A tryptophan, set in a helix beside a strand rich in nonpolar residues, was the most distinctive residue of this site on an AMP-binding protein from Burkholderiales. The site also included a helical face made largely of alanine, glycine and glutamine.

The target sequence, possibly a single domain of the protein, was: MQTPARPHFQFWPKRLPTAIVLPETSLWANLEVSALRYADKAAIRYFGNAITFRELEAQATALAGWLQQEAGVKKGDRVLLYMQNCPQFIVSYYAILRADAVVVPVNPMNRAEEFKHYVTDAQARVAIFTADLAAGVGQAQAELAPAERLQHLLVTQYADALPPAHAHPED

The starting design, an 85-residue minibinder, was: GDDDDVELDADAFVEFVEESGGDLKAIAEYLFDIMNRYVRSVGDPEELEEFFDELLDRFEGDEQIQVLISTFRMIFYTQYHFFHH

The two are predicted to dock like this:
Amino acid sequence: MQTPARPHFQFWPKRLPTAIVLPETSLWANLEVSALRYADKAAIRYFGNAITFRELEAQATALAGWLQQEAGVKKGDRVLLYMQNCPQFIVSYYAILRADAVVVPVNPMNRAEEFKHYVTDAQARVAIFTADLAAGVGQAQAELAPAERLQHLLVTQYADALPPAHAHPED
Amino acid sequence: GDDDDVELDADAFVEFVEESGGDLKAIAEYLFDIMNRYVRSVGDPEELEEFFDELLDRFEGDEQIQVLISTFRMIFYTQYHFFHH
């Protein structure tokens, strides 16, 4: 099997590489393979904690189930992913892909006004975000017209990914 | 301190809403602060649910504030249902 290196990309059209069109499907498949081959190896390291490939696949699968069964996410639906780079971001990213949905990443530096535009532009019904952003999400929801509002909200804690000494309740 | 537990006080919230002139940003920050501090204080999730129910009753007819309260209720429920159980 070829191990495609950087030379592969030298021959790709510069405007719209085919690999970019397909990477999201490939990303989930790669996680499945890694969870089978490297189950106990660290997939994510964060402040001294590690999440193995087995754990990442299990968490993403569980979250994908919630997206499909509780939040009603269908193939092609857009899900806002509103948080900083953290393990929950990666779990959520893979979960959205597993649910056959489209990830819409929103820069966590955006405030309520900017977030509202992402909600309406993406026509999103679901957002996954960290609790530290909850005030802005609440403000955005109250300001949006009823037909534009998010229908399902999934909140995670930024501190949940920290070691116990750093995971002290947000003081 | 002995009196540092977070008290869920609907009258205080109503007063804050009035003093803020209905400023949605300020009210959202107030609700976030209450929710965050209550969770940290090892509070009873049922008490917080009842608090939100009381707030919804107190603001019947104020659509934007009800949406704000409902949004934080949804945030709290999801947080406890999926990631804290």

The binder met the target through its second and fourth helices. All structures and binding effects described here were inferred by computation, not observed in an experiment.

The first step was E29Y+L68W+M74H+I75Y. Binder E29, in helix 2, only grazed target A135. In helix 4, L68 lay against target G138 and A142, M74 against H152 and L153, and I75 against F129, A134, L153 and V155. The variant ranked worse than the starting design and could not be placed reliably on the target. The new rings may have crowded the interface, although no single mutation could be blamed.

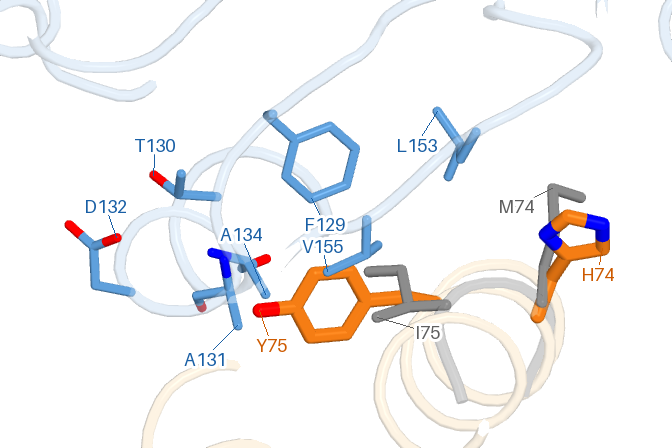
M74H+I75Y overlaid on the earlier pose near target F129, A134, L153 and V155, with old side chains gray, new ones orange and target residues blue. Here and below, any dashes link polar atoms that lie close in one sampled model; only those that persist from model to model count as bonds in the text.

The second step made L68Y alone, replacing the leucine that rested on target G138 and A142. This was predicted to weaken binding. No dependable pose emerged, but glycine and alanine let a partner helix approach closely, and there was probably little room for a rigid tyrosine ring.

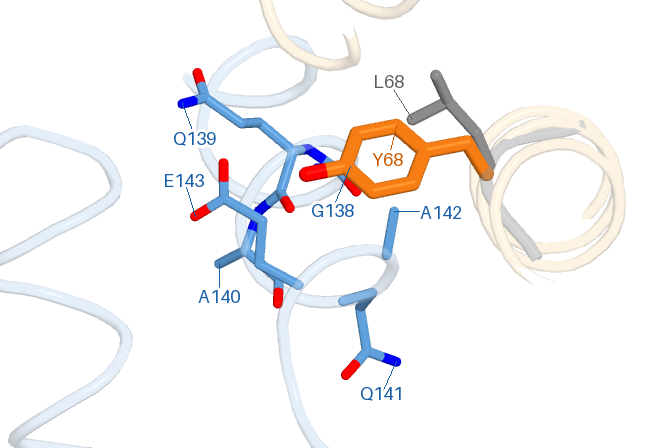
L68Y overlaid on the earlier pose, beside target G138, Q141 and A142.

Next came T71K+F72V, in the middle of helix 4, where T71 touched target G138 and Q141 and F72 touched A134. The result was a predicted loss, with the binder's position left uncertain. Burying a lysine charge or shrinking the phenylalanine could each have been costly.

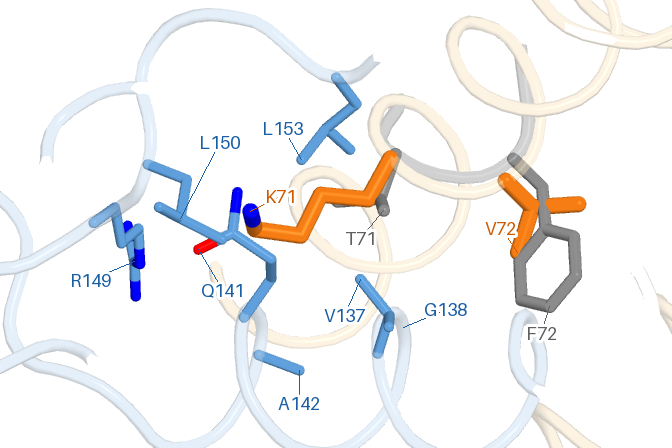
T71K+F72V on the earlier pose, with target G138, Q141 and L153.

V67L+L68M altered two neighbors that shared target A142, with V67 also reaching Q141 and R149, and L68 reaching G138. The pair was inferior by the score and gave no trustworthy complex. Both replacements were hydrophobic, which suggested that shape mattered at one or both positions.

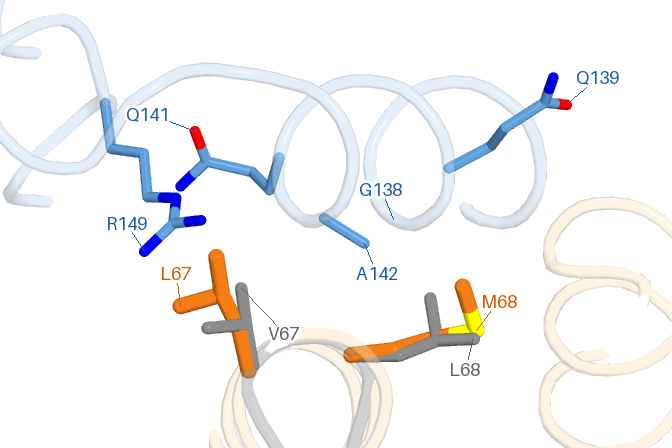
V67L+L68M on the earlier pose, facing target G138, Q141, A142 and R149.

E63A removed the helix 4 carboxylate that formed a salt bridge with target R149. The modelled interaction got weaker, and its geometry became unclear. Since this mutation stood alone, loss of the charge pair was the simplest explanation.

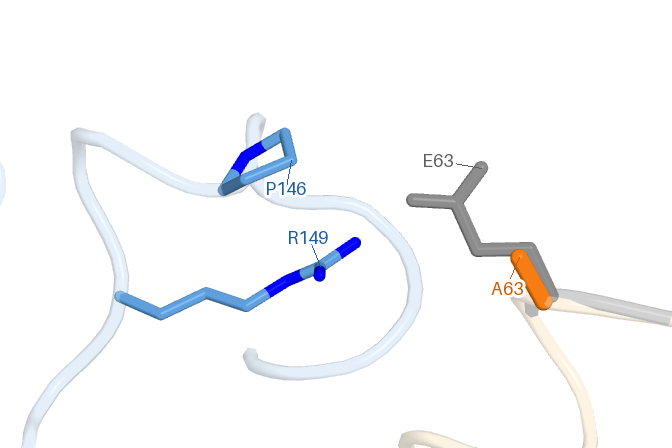
E63A on the earlier pose, near target P146 and R149.

The adjacent binder residue, Q64, formed a hydrogen bond to the backbone of target A142. Q64A ranked about level with the running best and was not kept. The alanine hardly reached A142, while binder F72 gained contact with target G138, and binder F82 with target A62. Either the hydrogen bond was worth little, as is common where water competes, or the new packing offset its loss.

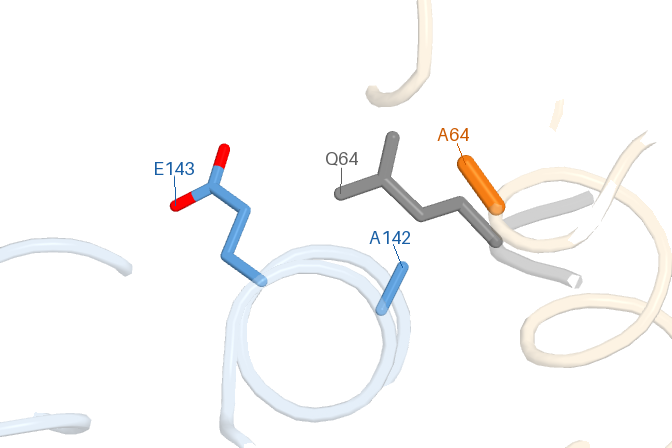
Q64A beside target A142 and E143.

Q64Y exchanged the same hydrogen-bonding glutamine for an aromatic residue. It ranked worse, and the model did not settle on a pose. Given that alanine had been tolerated, the ring was a likelier cause than the missing amide.

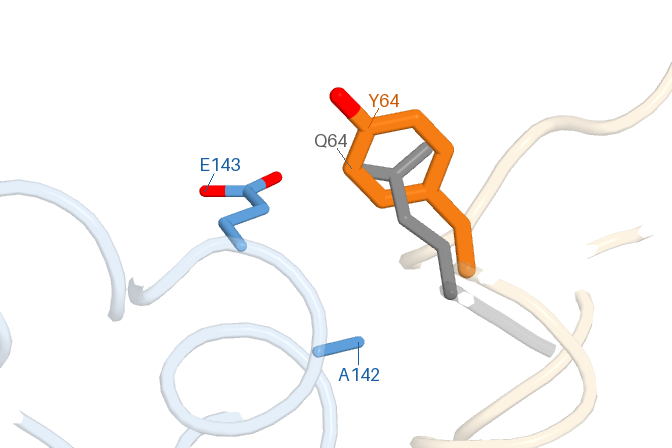
Q64Y with target A142 and E143.

In helix 2, A28E put an acid in place of a methyl group that sat against target A135. A predicted loss followed. The new contacts could not be established, but a long, charged side chain plausibly lacked both room and water where two alanines had met.

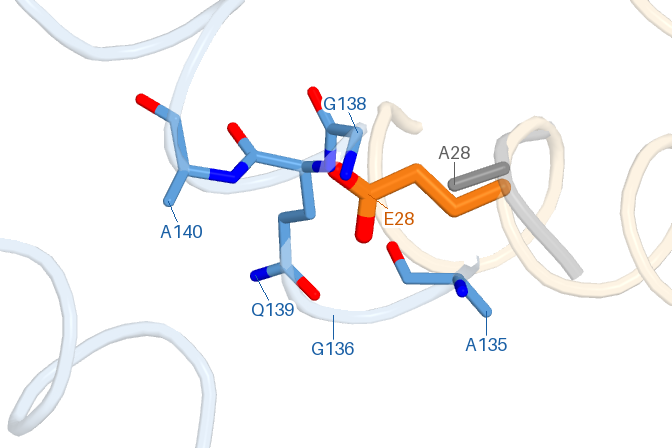
A28E on the earlier pose, opposite target A135, G138 and Q139.

The ninth step combined R40I+V67Q+T78W+F82W. Binder R40, in helix 2, touched target E170, and V67 lay on Q141, A142 and R149. Farther along helix 4, T78 touched target L154 and hydrogen-bonded to the L153 backbone, while F82 nestled against L63, L154 and the site's tryptophan, W66. The combination was predicted to weaken binding and yielded no reliable arrangement. Added polarity at binder position 67 and the bulk of the new tryptophans were among several possible causes.

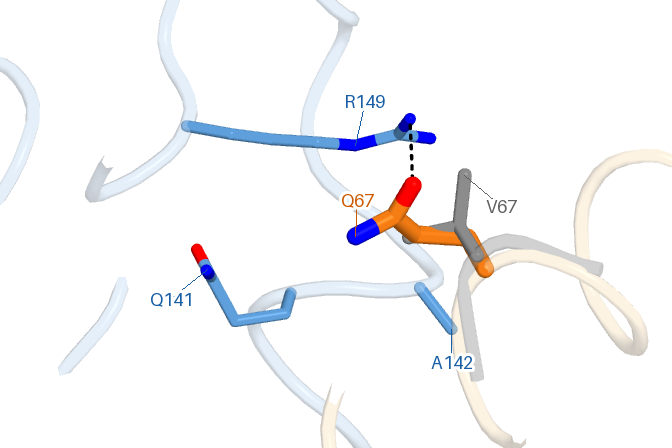
V67Q among target Q141, A142 and R149.

Q64L placed a branched hydrocarbon where glutamine had bonded to the backbone of target A142. This variant was inferior by the score, its placement doubtful. Together with the alanine and tyrosine results, it suggested that the position could spare its hydrogen bond but accepted hydrophobic bulk poorly.

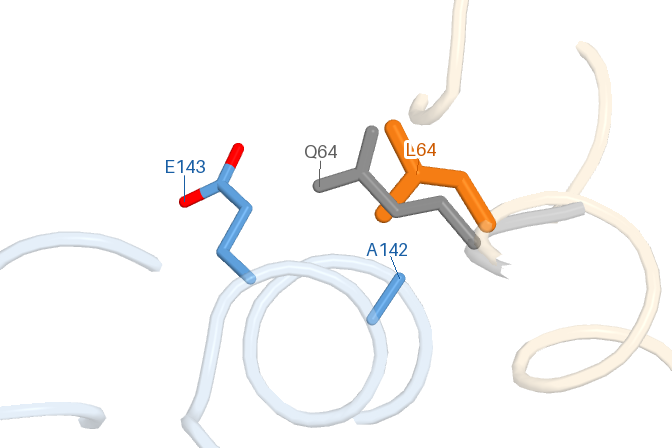
Q64L next to target A142 and E143.

L24I+A28R+R40H+F83S involved both contact helices. Binder L24, A28 and R40 touched target A142, A135 and E170, respectively, and F83 covered the target strand from L154 to T156. The modelled interaction weakened, leaving no clear pose to inspect. Arginine at position 28 may have fitted as poorly as glutamate, and serine may have left the strand uncovered, but neither effect was isolated.

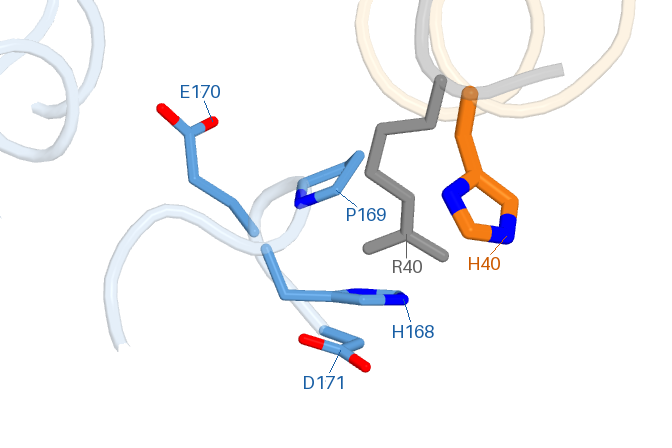
R40H on the earlier pose, near target H168, P169, E170 and D171.

F72Q substituted a polar amide for the binder ring lying on target A134. It ranked worse, so the starting design remained the running best. Although the pose was uncertain, glutamine was probably a poor partner for a methyl group that offered it no hydrogen bond.

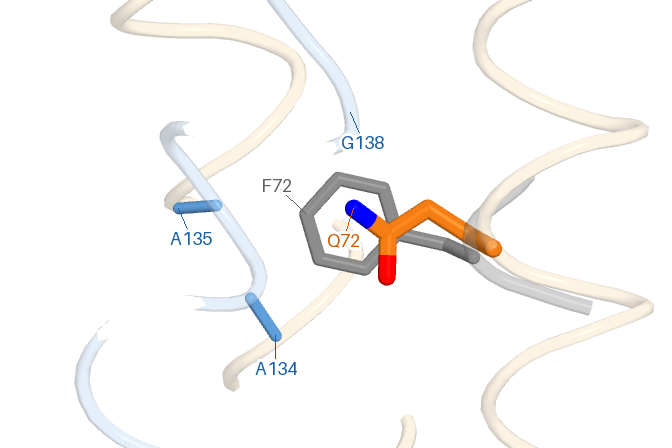
F72Q facing target A134, A135 and G138.

F32A removed a helix 2 ring that leaned on target A131 and A134. The mutation was predicted to strengthen binding, and the variant became the running best. The binder shifted: A32 met target A134 and A135, F72 gained target G138, and F83 gained target D160. The large ring had perhaps acted as a wedge, holding the binder away from a better fit.

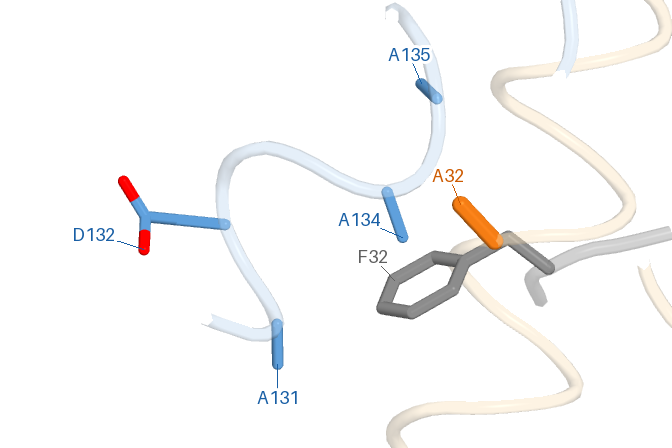
F32A with target A131, A134 and A135.

P45L+Q79Y was then made on the F32A background. P45, in binder helix 3, had no consistent contact with the target, and Q79, in helix 4, only brushed target L154, V155 and D160. The predicted gain was large, and both mutations were carried forward. Y79 lay against target V155 and D160 and formed hydrogen bonds with Q157 and D160, whereas L45 still made no lasting contact. Tyrosine seemed well suited to this spot, offering a ring to the nonpolar strand and a hydroxyl to the polar residues beyond it. An effect of P45L on the binder's own helix could not be excluded, however.

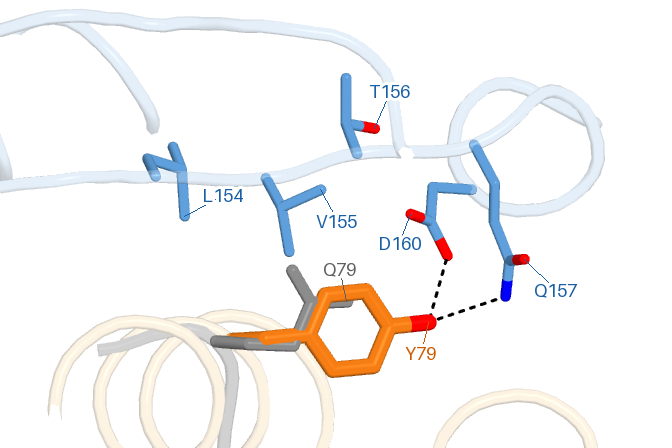
Q79Y beside target V155, Q157 and D160.

To that design was added K25G+V39I+Q64K+T78Q. In helix 2, K25 rested on target Q139 and V39 skimmed Q157. Binder Q64 still bonded to the backbone of target A142, and T78 now touched W66 and L154 without its original backbone bond. The variant was superior by the score and replaced the running best.

Q78 lay against target W66 and H152 and hydrogen-bonded to both H152 and the L153 backbone, while G25, I39 and K64 made only glancing contacts. Elsewhere, binder M74 regained target H152, and Y79 lost its bond to target Q157. Glutamine's longer reach toward the strand was a plausible source of the gain, though the credit belonged to the set. Lysine at position 64, being flexible and readily hydrated, may have avoided the difficulty met by leucine and tyrosine.

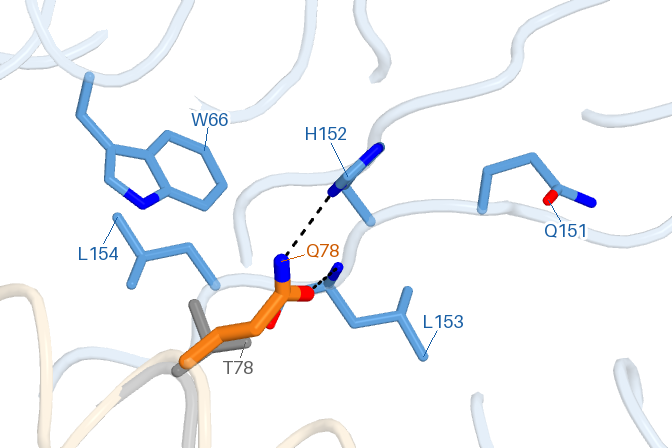
T78Q among target W66, H152, L153 and L154.

The best design overall therefore carried K25G+F32A+V39I+P45L+Q64K+T78Q+Q79Y. It ranked far better than the start, and its interface was predicted with confidence.

Its sequence was: GDDDDVELDADAFVEFVEESGGDLGAIAEYLADIMNRYIRSVGDLEELEEFFDELLDRFEGDEKIQVLISTFRMIFYQYYHFFHH

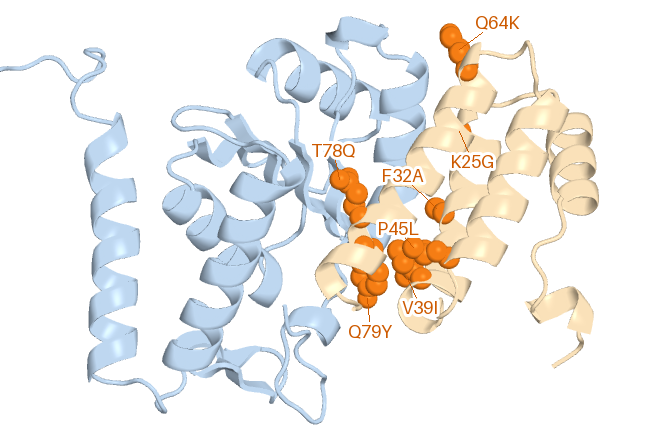
The whole final complex, with the target pale blue, the binder pale orange and side chains that differ from the start as orange spheres.

Against the target's alanine-rich helix, the predictions favored small binder side chains at positions 28 and 32, backed by the nonpolar packing of V67, L68 and F72, and an acid at 63 to pair with target R149. Along the target strand, the best design kept hydrophobic M74, I75 and F83, with F82 beside target W66, although none of these was varied alone. The favored combinations also supplied side chains able both to pack and to hydrogen-bond: glutamine at 78 for target H152 and the L153 backbone, and tyrosine at 79 for target V155 and D160.

The changes to avoid, by the same predictions, were a long charged residue at binder position 28, loss of the acid at 63, hydrophobic bulk at 64, an aromatic ring at 68 and a polar replacement for the ring at 72.